The target is a DUF2218 domain-containing protein from Rothia, of which this sequence may be one domain: MSDYPAPETLHHTSRAVVETSRPQRYVKQMVSHMGRKIPIEQIPGGHRLTFNRDNVFRGYADLLVDDAQDDAARLLLLAYGTDAQNLTAVERALGNHLERFGEREGLKVNFS

The starting minibinder has this sequence: PIEEIIEGIEAALKMWPDMDVEDFITQIALVVEEDLDPNDPEGRELRRLVEDFLEFLRKNAGSNKDKALELIQEFLAYLKSQ

This is the structural model for those sequences.
Amino acid sequence: MSDYPAPETLHHTSRAVVETSRPQRYVKQMVSHMGRKIPIEQIPGGHRLTFNRDNVFRGYADLLVDDAQDDAARLLLLAYGTDAQNLTAVERALGNHLERFGEREGLKVNFS
Amino acid sequence: PIEEIIEGIEAALKMWPDMDVEDFITQIALVVEEDLDPNDPEGRELRRLVEDFLEFLRKNAGSNKDKALELIQEFLAYLKSQ
């Protein structure tokens, strides 16, 4: 039984769209690295990360790949927080990791 | 292709405080898997070199991050000299 609220009940949300030539590499790297620290579950289109580190539930993030077009592949990042501060923490965790892995491409992650 | 490996190692080293040795090995293996073309002879040769290094790293450093970092930096210097 999950001890955490369903994602749809969290009302502090944001999203980022990141265009990249190698979305699968970054997804695999993020899932491998972050999955050592927090739970990750497969969902349709990608993965859901549960930000519960140190027994403090802050929210979720969905890391989705849209690669139906080879030359227009994108990552869709959906962030969910229990409040505005926790939403920001989720956004920074996702954005900083992706920007570090994608530094060569100059990836910038902007949540809105 | 050697630039891809160099940059992959450098990116991982920027995150080094948040990694253990096995995490680093996994990250570099993913760079090899995704960025090197197995049908290109140069890519195959570089893949073999990197995979040999990763095995050497696992055997000689294990979970010892200080030893691992020393070996990683020596390998990085070698790659840059090529």
């Amino acid at each position: 039984m999950s001890d955490y609220p369903a994602p749809e009940t969290l009302h502090h949300t944001s999203r980022a769209v990141v265009e990249t030539s190698r979305p699968q590499r970054y997804v695999k790297q993020m899932v491998s690295h972050m999955g050592r620290k927090i739970p990750i579950e497969q969902i349709p289109g990608g993965h859901r990360l549960t930000f519960n580190r140190d027994n403090v539930f802050r929210g979720y993030a969905d890391l989705l790949v849209d690669d139906a077009q080879d030359d227009a592949a994108r990552l869709l990042l959906l962030a969910y927080g229990t409040d505005a501060q926790n939403l920001t923490a989720v956004e920074r965790a996702l954005g900083n990791h992706l920007e570090r892995f994608g530094e060569r491409e100059g990836l910038k992650v902007n949540f809105s | 292709p050697i630039e891809e490996i160099i940059e992959g190692i450098e990116a991982a080293l920027k995150m080094w405080p948040d990694m253990d040795v096995e995490d680093f090995i996994t990250q570099i293996a993913l760079v090899v898997e995704e960025d090197l073309d197995p049908n290109d002879p140069e890519g195959r040769e570089l893949r073999r070199l990197v995979e040999d290094f990763l095995e050497f790293l696992r055997k000689n450093a294990g979970s010892n991050k200080d030893k691992a970092l020393e070996l990683i930096q020596e390998f990085l210097a070698y790659l840059k000299s090529q």

All structures and binding outcomes described here are computational predictions, and none has been measured.

## Variant 1: positions 4, 18 and 29

The binder's Glu4 to Asp, Asp18 to Glu and Ala29 to Lys together raise computed binding. Asp18, in the first helix, only grazes the target's His33 and Lys37. Glu18, one methylene longer, hydrogen-bonds to target His33 and His97 and forms salt bridges with Lys37 and Arg100. Asp4 keeps a salt bridge to target Arg22 but loses Arg104, while position 29 stays clear of the interface. The extra reach at 18 is a plausible cause, though it is not tested alone. This variant becomes the reference.

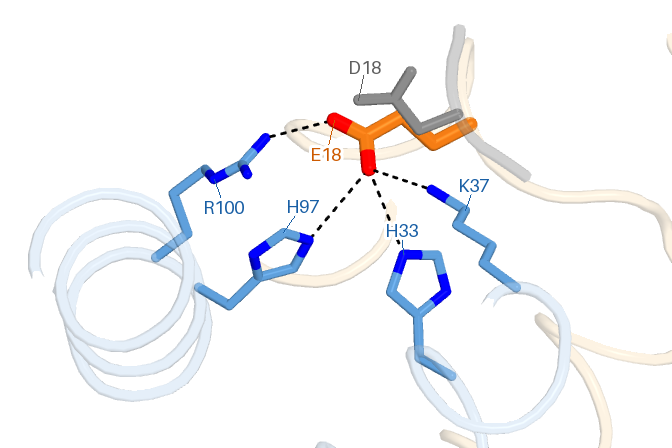
Binder Asp18 to Glu near target His33, Lys37, His97 and Arg100, with the old side chain gray, the new one orange and target residues blue. Dashes in these pictures mark polar contacts in a single prediction; the text counts only contacts that most of the models share.

## Variant 2: positions 3 and 15

With Glu3 to Gly and Met15 to Leu, computed binding is essentially unchanged. Both sit in the binder's first helix. Gly3 loses a backbone hydrogen bond with target Arg104, whereas Leu15 retains methionine's contacts with target Arg100 and Phe101 and adds His97. A loss and a gain may cancel, and neither substitution is kept.

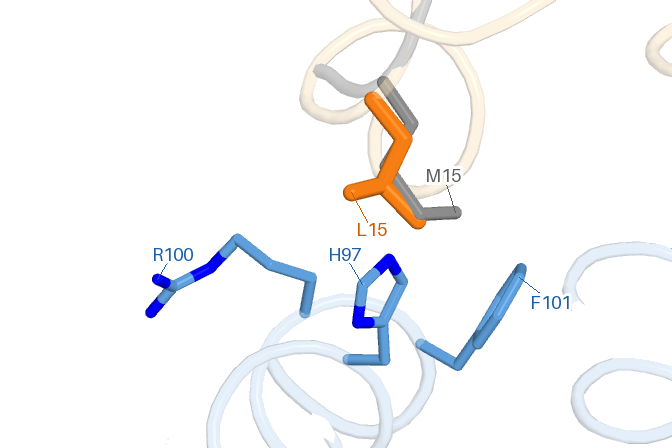
Binder Met15 to Leu beside target His97, Arg100 and Phe101.

## Variant 3: positions 7, 26 and 35

Computed binding goes down with Glu7 to Asp, Thr26 to Glu and Asp35 to Trp. In the reference, binder Glu7 in the first helix and Asp35 in the second both form salt bridges with target Arg22 and Arg25. Here Asp7 pairs with target Arg104 instead, Trp35 leans against that same arginine, and position 26 remains peripheral. Leaving the Arg22 and Arg25 patch without these acidic partners probably contributes. The reference stands.

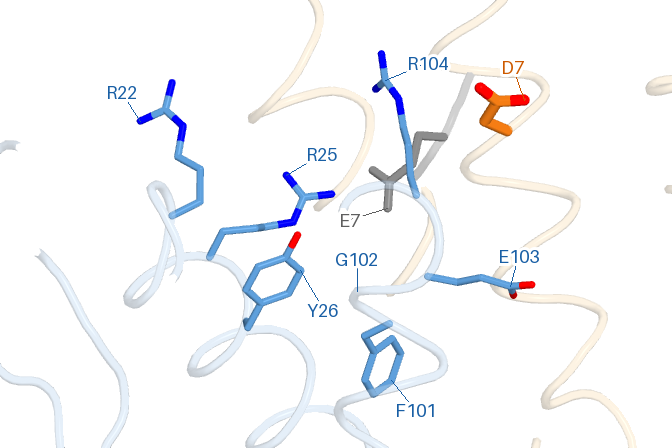
Binder Glu7 to Asp among target residues including Arg22, Arg25 and Arg104.

## Variant 4: positions 14 and 26

Combining Lys14 to Arg with Thr26 to Tyr lowers computed binding. Arg14 preserves the lysine's salt bridge to target Glu103, and Tyr26, like threonine, hardly reaches target Ser32 and Arg36. Elsewhere, binder Glu18 loses its hydrogen bond to target His33, and binder Val31 its contact with target Arg25. The substituted residues' own contacts do not explain the drop, and the pair is discarded.

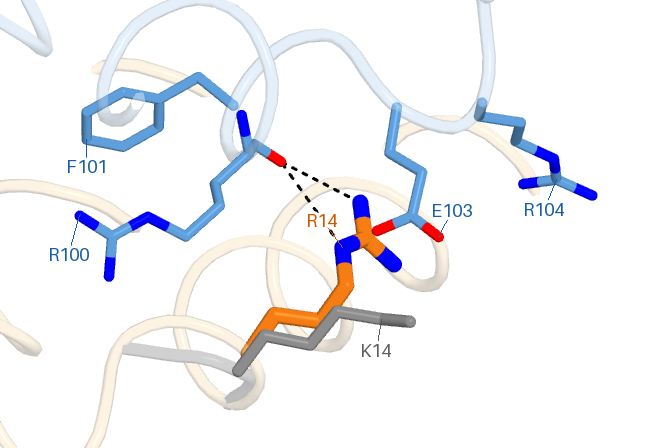
Binder Lys14 to Arg near target Arg100, Phe101, Glu103 and Arg104.

## Variant 5: position 19

Met19 to His, in the loop after the binder's first helix, sends computed binding down. Methionine only brushes target His33, whereas histidine hydrogen-bonds to it. However, binder Asp23 loses its own hydrogen bond to His33, and binder Glu18 loses the one to target His97. The new polar group seems to compete with an existing network rather than extend it. Met19 stays.

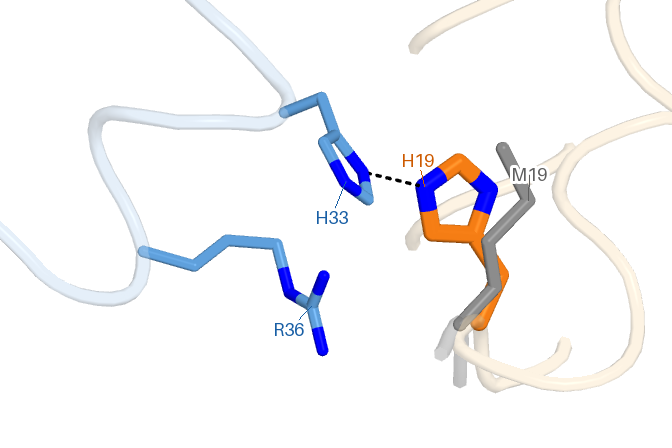
Binder Met19 to His beside target His33 and Arg36.

## Variant 6: position 7

On its own, Glu7 to Asp leaves computed binding about level. The shorter side chain still rests against target Arg104 but no longer forms salt bridges with Arg22 and Arg25. These appear dispensable here, perhaps because binder Asp4 and Asp35 still serve that patch. The result also suggests that Asp7 alone does not account for the decline in variant 3. The reference is unchanged.

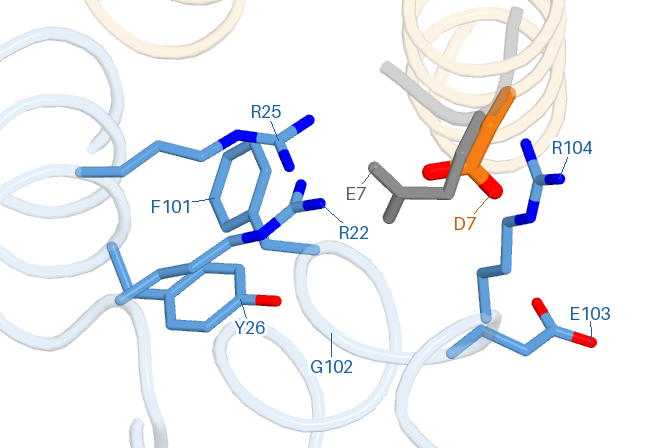
Binder Glu7 to Asp, with target Arg22, Arg25, Phe101 and Arg104 among the residues drawn.

## Variant 7: positions 7 and 30

Glu7 to Gln with Leu30 to Gln brings computed binding down. The binder adopts another pose: position 7 leaves the target's Arg22, Arg25 and Arg104 for the fringe of Arg36, and position 30, in the second helix, moves from target Lys28 and Gln29 to Arg100 and Phe101. Removing a charge and a hydrophobic contact together may leave the original placement poorly anchored. Neither substitution is retained.

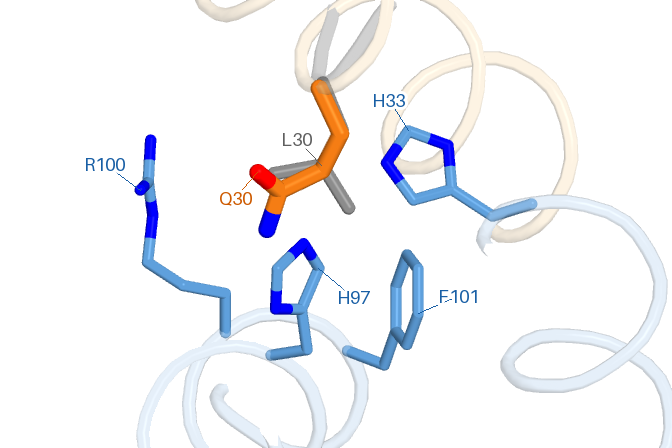
Binder Leu30 to Gln near target His33, His97, Arg100 and Phe101, with the old binder laid onto the new pose.

## Variant 8: positions 18, 19 and 30

Computed binding falls when Glu18 to Asp, Met19 to Trp and Leu30 to Ser are combined. The binder again docks differently. Asp18 pairs with target Lys28, far from the histidines that Glu18 engages, Trp19 lies against target Gln29, and Ser30 hydrogen-bonds to target Arg100. As in variant 7, a polar residue at 30 accompanies the move, but any of the substitutions could be responsible. The reference is kept.

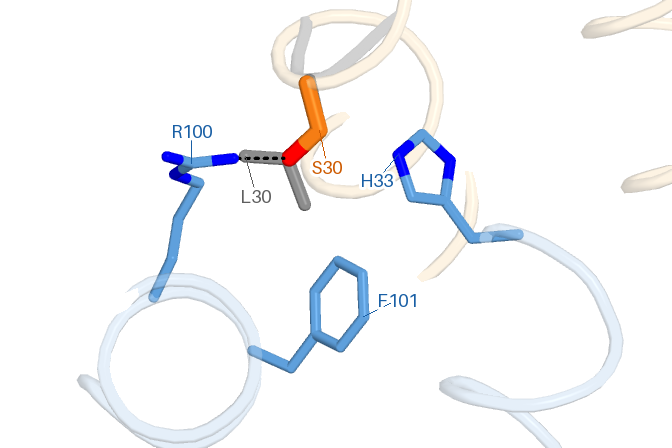
Binder Leu30 to Ser near target His33, Arg100 and Phe101, with the old binder superposed on the new pose.

## Variant 9: positions 18, 23 and 34

Glu18 to Arg, Asp23 to Glu and Glu34 to Ser jointly reduce computed binding. Arg18 gives up the glutamate's hydrogen bonds and salt bridges and places a positive charge close to target Arg100. In the second helix, Glu23 maintains the links to target His33 and Arg36, while Ser34 loses the salt bridge to target Lys28. Stripping acids from the face that meets so basic a surface is the likely cost. The variant is set aside.

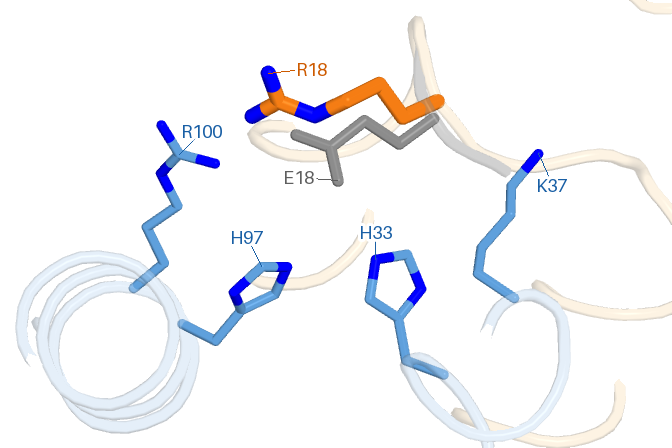
Binder Glu18 to Arg among target His33, Lys37, His97 and Arg100.

## Variant 10: positions 11 and 15

Pairing Ala11 to Gly with Met15 to Leu makes computed binding go up. Leu15 again adds target His97 to its contacts with Arg100 and Phe101. Position 11, a helical turn away, makes only slight contact before and after, but binder Lys14 now meets target Arg100 and binder Met19 meets target Phe101. Removing the methyl group may let the helix settle closer, which could explain why Leu15 brings no net gain in variant 2. This becomes the reference.

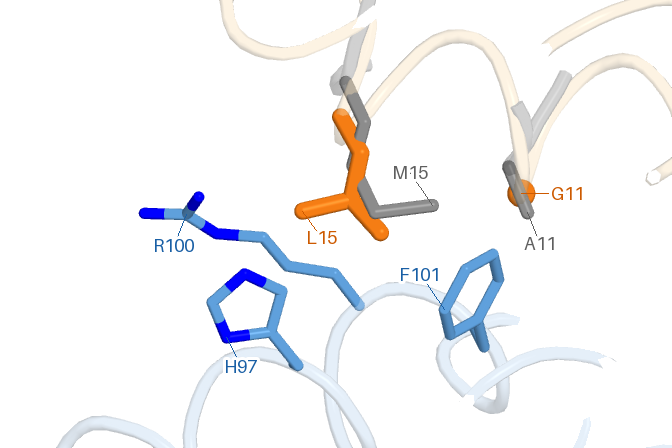
Binder Ala11 to Gly and Met15 to Leu facing target His97, Arg100 and Phe101.

## Variant 11: positions 7 and 14

Computed binding rises with Glu7 to Asp and Lys14 to Arg. In the current reference, Glu7 only lies against target Arg104, and Asp7 adds salt bridges to Arg22 and Arg25. Arg14 keeps the pairing with target Glu103 and also hydrogen-bonds to the backbone of Arg100. Neither substitution makes these gains in earlier variants, so they may depend on Gly11 and Leu15, or on each other. Both are carried forward.

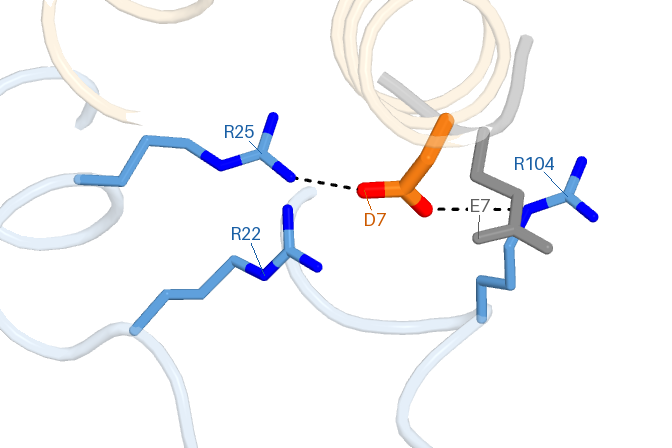
Binder Glu7 to Asp beside target Arg22, Arg25 and Arg104.

## Variant 12: position 23

Asp23 to Ser makes no clear difference to computed binding. Serine still touches target Arg36 but loses the salt bridge to it and the hydrogen bond to target His33. Those interactions evidently add little net benefit, possibly because water competes for them. The reference retains Asp23.

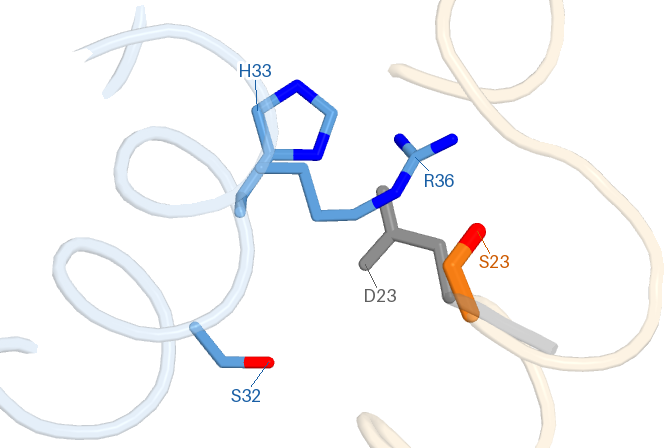
Binder Asp23 to Ser near target Ser32, His33 and Arg36.

## Variant 13: position 27

Computed binding drops sharply with Gln27 to Glu. In the binder's second helix, Gln27 hydrogen-bonds to the side chain and backbone of target Gln29 and nestles against Phe101. Glu27 instead engages target His33 in a different pose. Glutamate has nearly the same shape but is charged and cannot donate a hydrogen bond, so the site appears to need the neutral amide despite the target's many basic residues. Gln27 is kept.

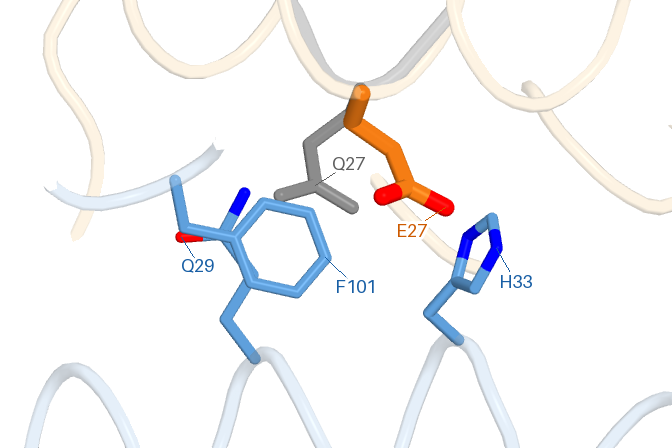
Binder Gln27 to Glu near target Gln29, His33 and Phe101, with the old binder overlaid on the new pose.

## Variant 14: positions 15 and 31

Leu15 to Met together with Val31 to Ser produces a large fall in computed binding. Met15 touches target His33, His97 and Arg100 but misses Phe101. Ser31 replaces valine's nonpolar contact with target Arg25 by a hydrogen bond, and binder Asp7 loses its salt bridge to that arginine. Poorer hydrophobic packing at either position could be the cause. The reference stays in place.

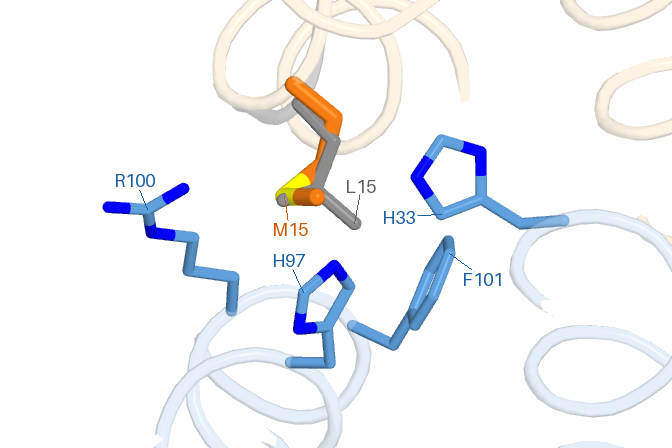
Binder Leu15 to Met among target His33, His97, Arg100 and Phe101.

## Variant 15: position 15

Leu15 to Trp takes computed binding steeply down. The indole keeps leucine's contacts with target His97, Arg100 and Phe101 and adds His33. Yet binder Glu18 loses its hold on target His97, and binder Met19 no longer reaches target Phe101. The ring is probably too bulky, displacing neighbours that fit around leucine. Leu15 remains.

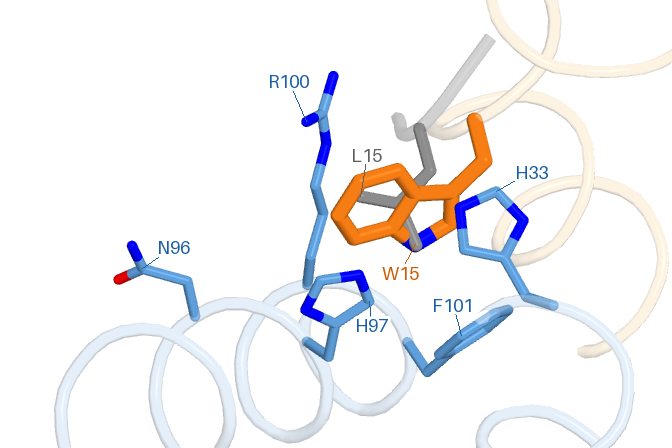
Binder Leu15 to Trp among target His33, Asn96, His97, Arg100 and Phe101.

## Variant 16: positions 7, 20 and 27

With Asp7 to Leu, Asp20 to Thr and Gln27 to Glu, computed binding goes far down. The binder shifts to another pose, in which Leu7 has left the target's arginine cluster, loop residue Thr20 skims target Arg104 rather than Arg36, and Glu27 again binds target His33. Since Glu27 alone causes a large decline in variant 13, little can be concluded about the other substitutions. None is adopted.

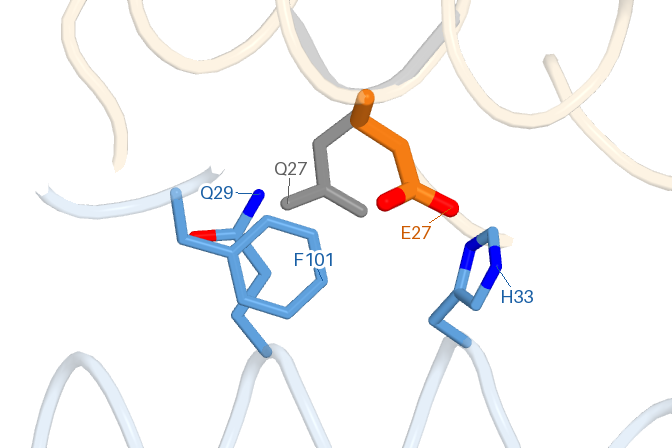
Binder Gln27 to Glu beside target Gln29, His33 and Phe101, with the old binder placed on the new pose.

## Variant 17: position 30

Leu30 to Ile lifts computed binding. In the current reference, leucine contacts only target Lys28, whereas isoleucine lies against both Lys28 and Gln29. The isomers share size and hydrophobicity, so the branch nearer the backbone presumably fits the aliphatic parts of these target side chains better. This variant is the new reference.

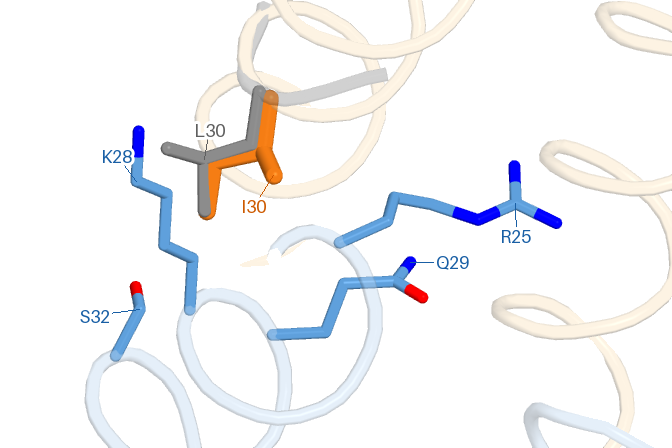
Binder Leu30 to Ile facing target Arg25, Lys28, Gln29 and Ser32.

## Variant 18: position 30

Ile30 to Trp cuts computed binding severely. Tryptophan still meets target Lys28 and Gln29 and adds a hydrogen bond to Ser32. However, binder Gln27 loses its hydrogen bonds to target Gln29 and turns to Ser32 as well. The large ring seems to disrupt the same glutamine pairing that is lost in variant 13. Ile30 is retained.

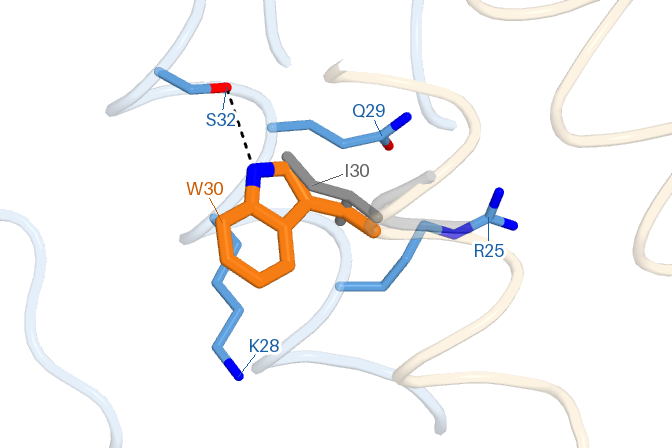
Binder Ile30 to Trp facing target Arg25, Lys28, Gln29 and Ser32.

## Overall outcome

The best design is variant 17, with this sequence: PIEDIIDGIEGALRLWPEMDVEDFITQIKIVVEEDLDPNDPEGRELRRLVEDFLEFLRKNAGSNKDKALELIQEFLAYLKSQ

It carries Glu4 to Asp, Glu7 to Asp, Ala11 to Gly, Lys14 to Arg, Met15 to Leu, Asp18 to Glu, Ala29 to Lys and Leu30 to Ile. Its computed binding is far above that of the starting design, and its interface is predicted with confidence.

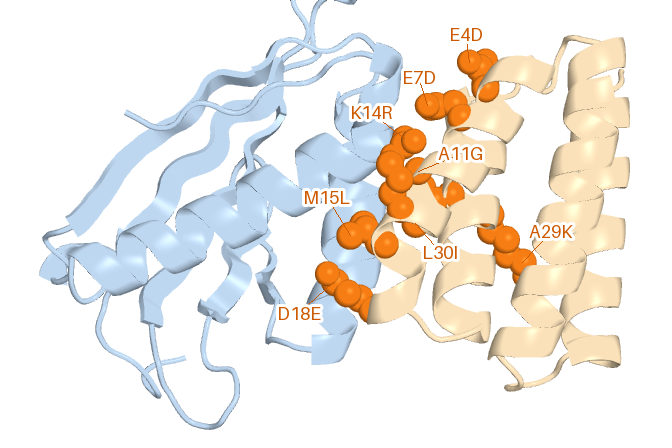
The final complex, with the target pale blue, the binder pale orange and side chains that differ from the start shown as orange spheres.

The predictions favor a binder with snug, mostly nonpolar contacts surrounded by acidic residues. The clearest preferences are a neutral Gln27 against target Gln29 and Phe101, Ile30 against target Lys28 and Gln29, and a medium-sized hydrophobic residue at 15 against target His97, Arg100 and Phe101, where leucine does well alongside Gly11. Binder Met19 and Val31 complete this packing.

Around it, the favored design presents Asp4, Asp7 and Asp35 to the target's Arg22 and Arg25 patch, Glu34 to target Lys28, Glu18 to target His33 and His97, and Arg14 to target Glu103 and the Arg100 backbone. Support for these comes mostly from combined substitutions, and not every salt bridge matters, since position 23 tolerates serine.

The predictions argue against glutamate at 27, tryptophan at 15 or 30 and histidine at 19, and less directly against arginine at 18 or polar residues at 30 and 31. A new contact is generally not favored when it costs neighbouring binder residues their hydrogen bonds to target Gln29, His33 or His97.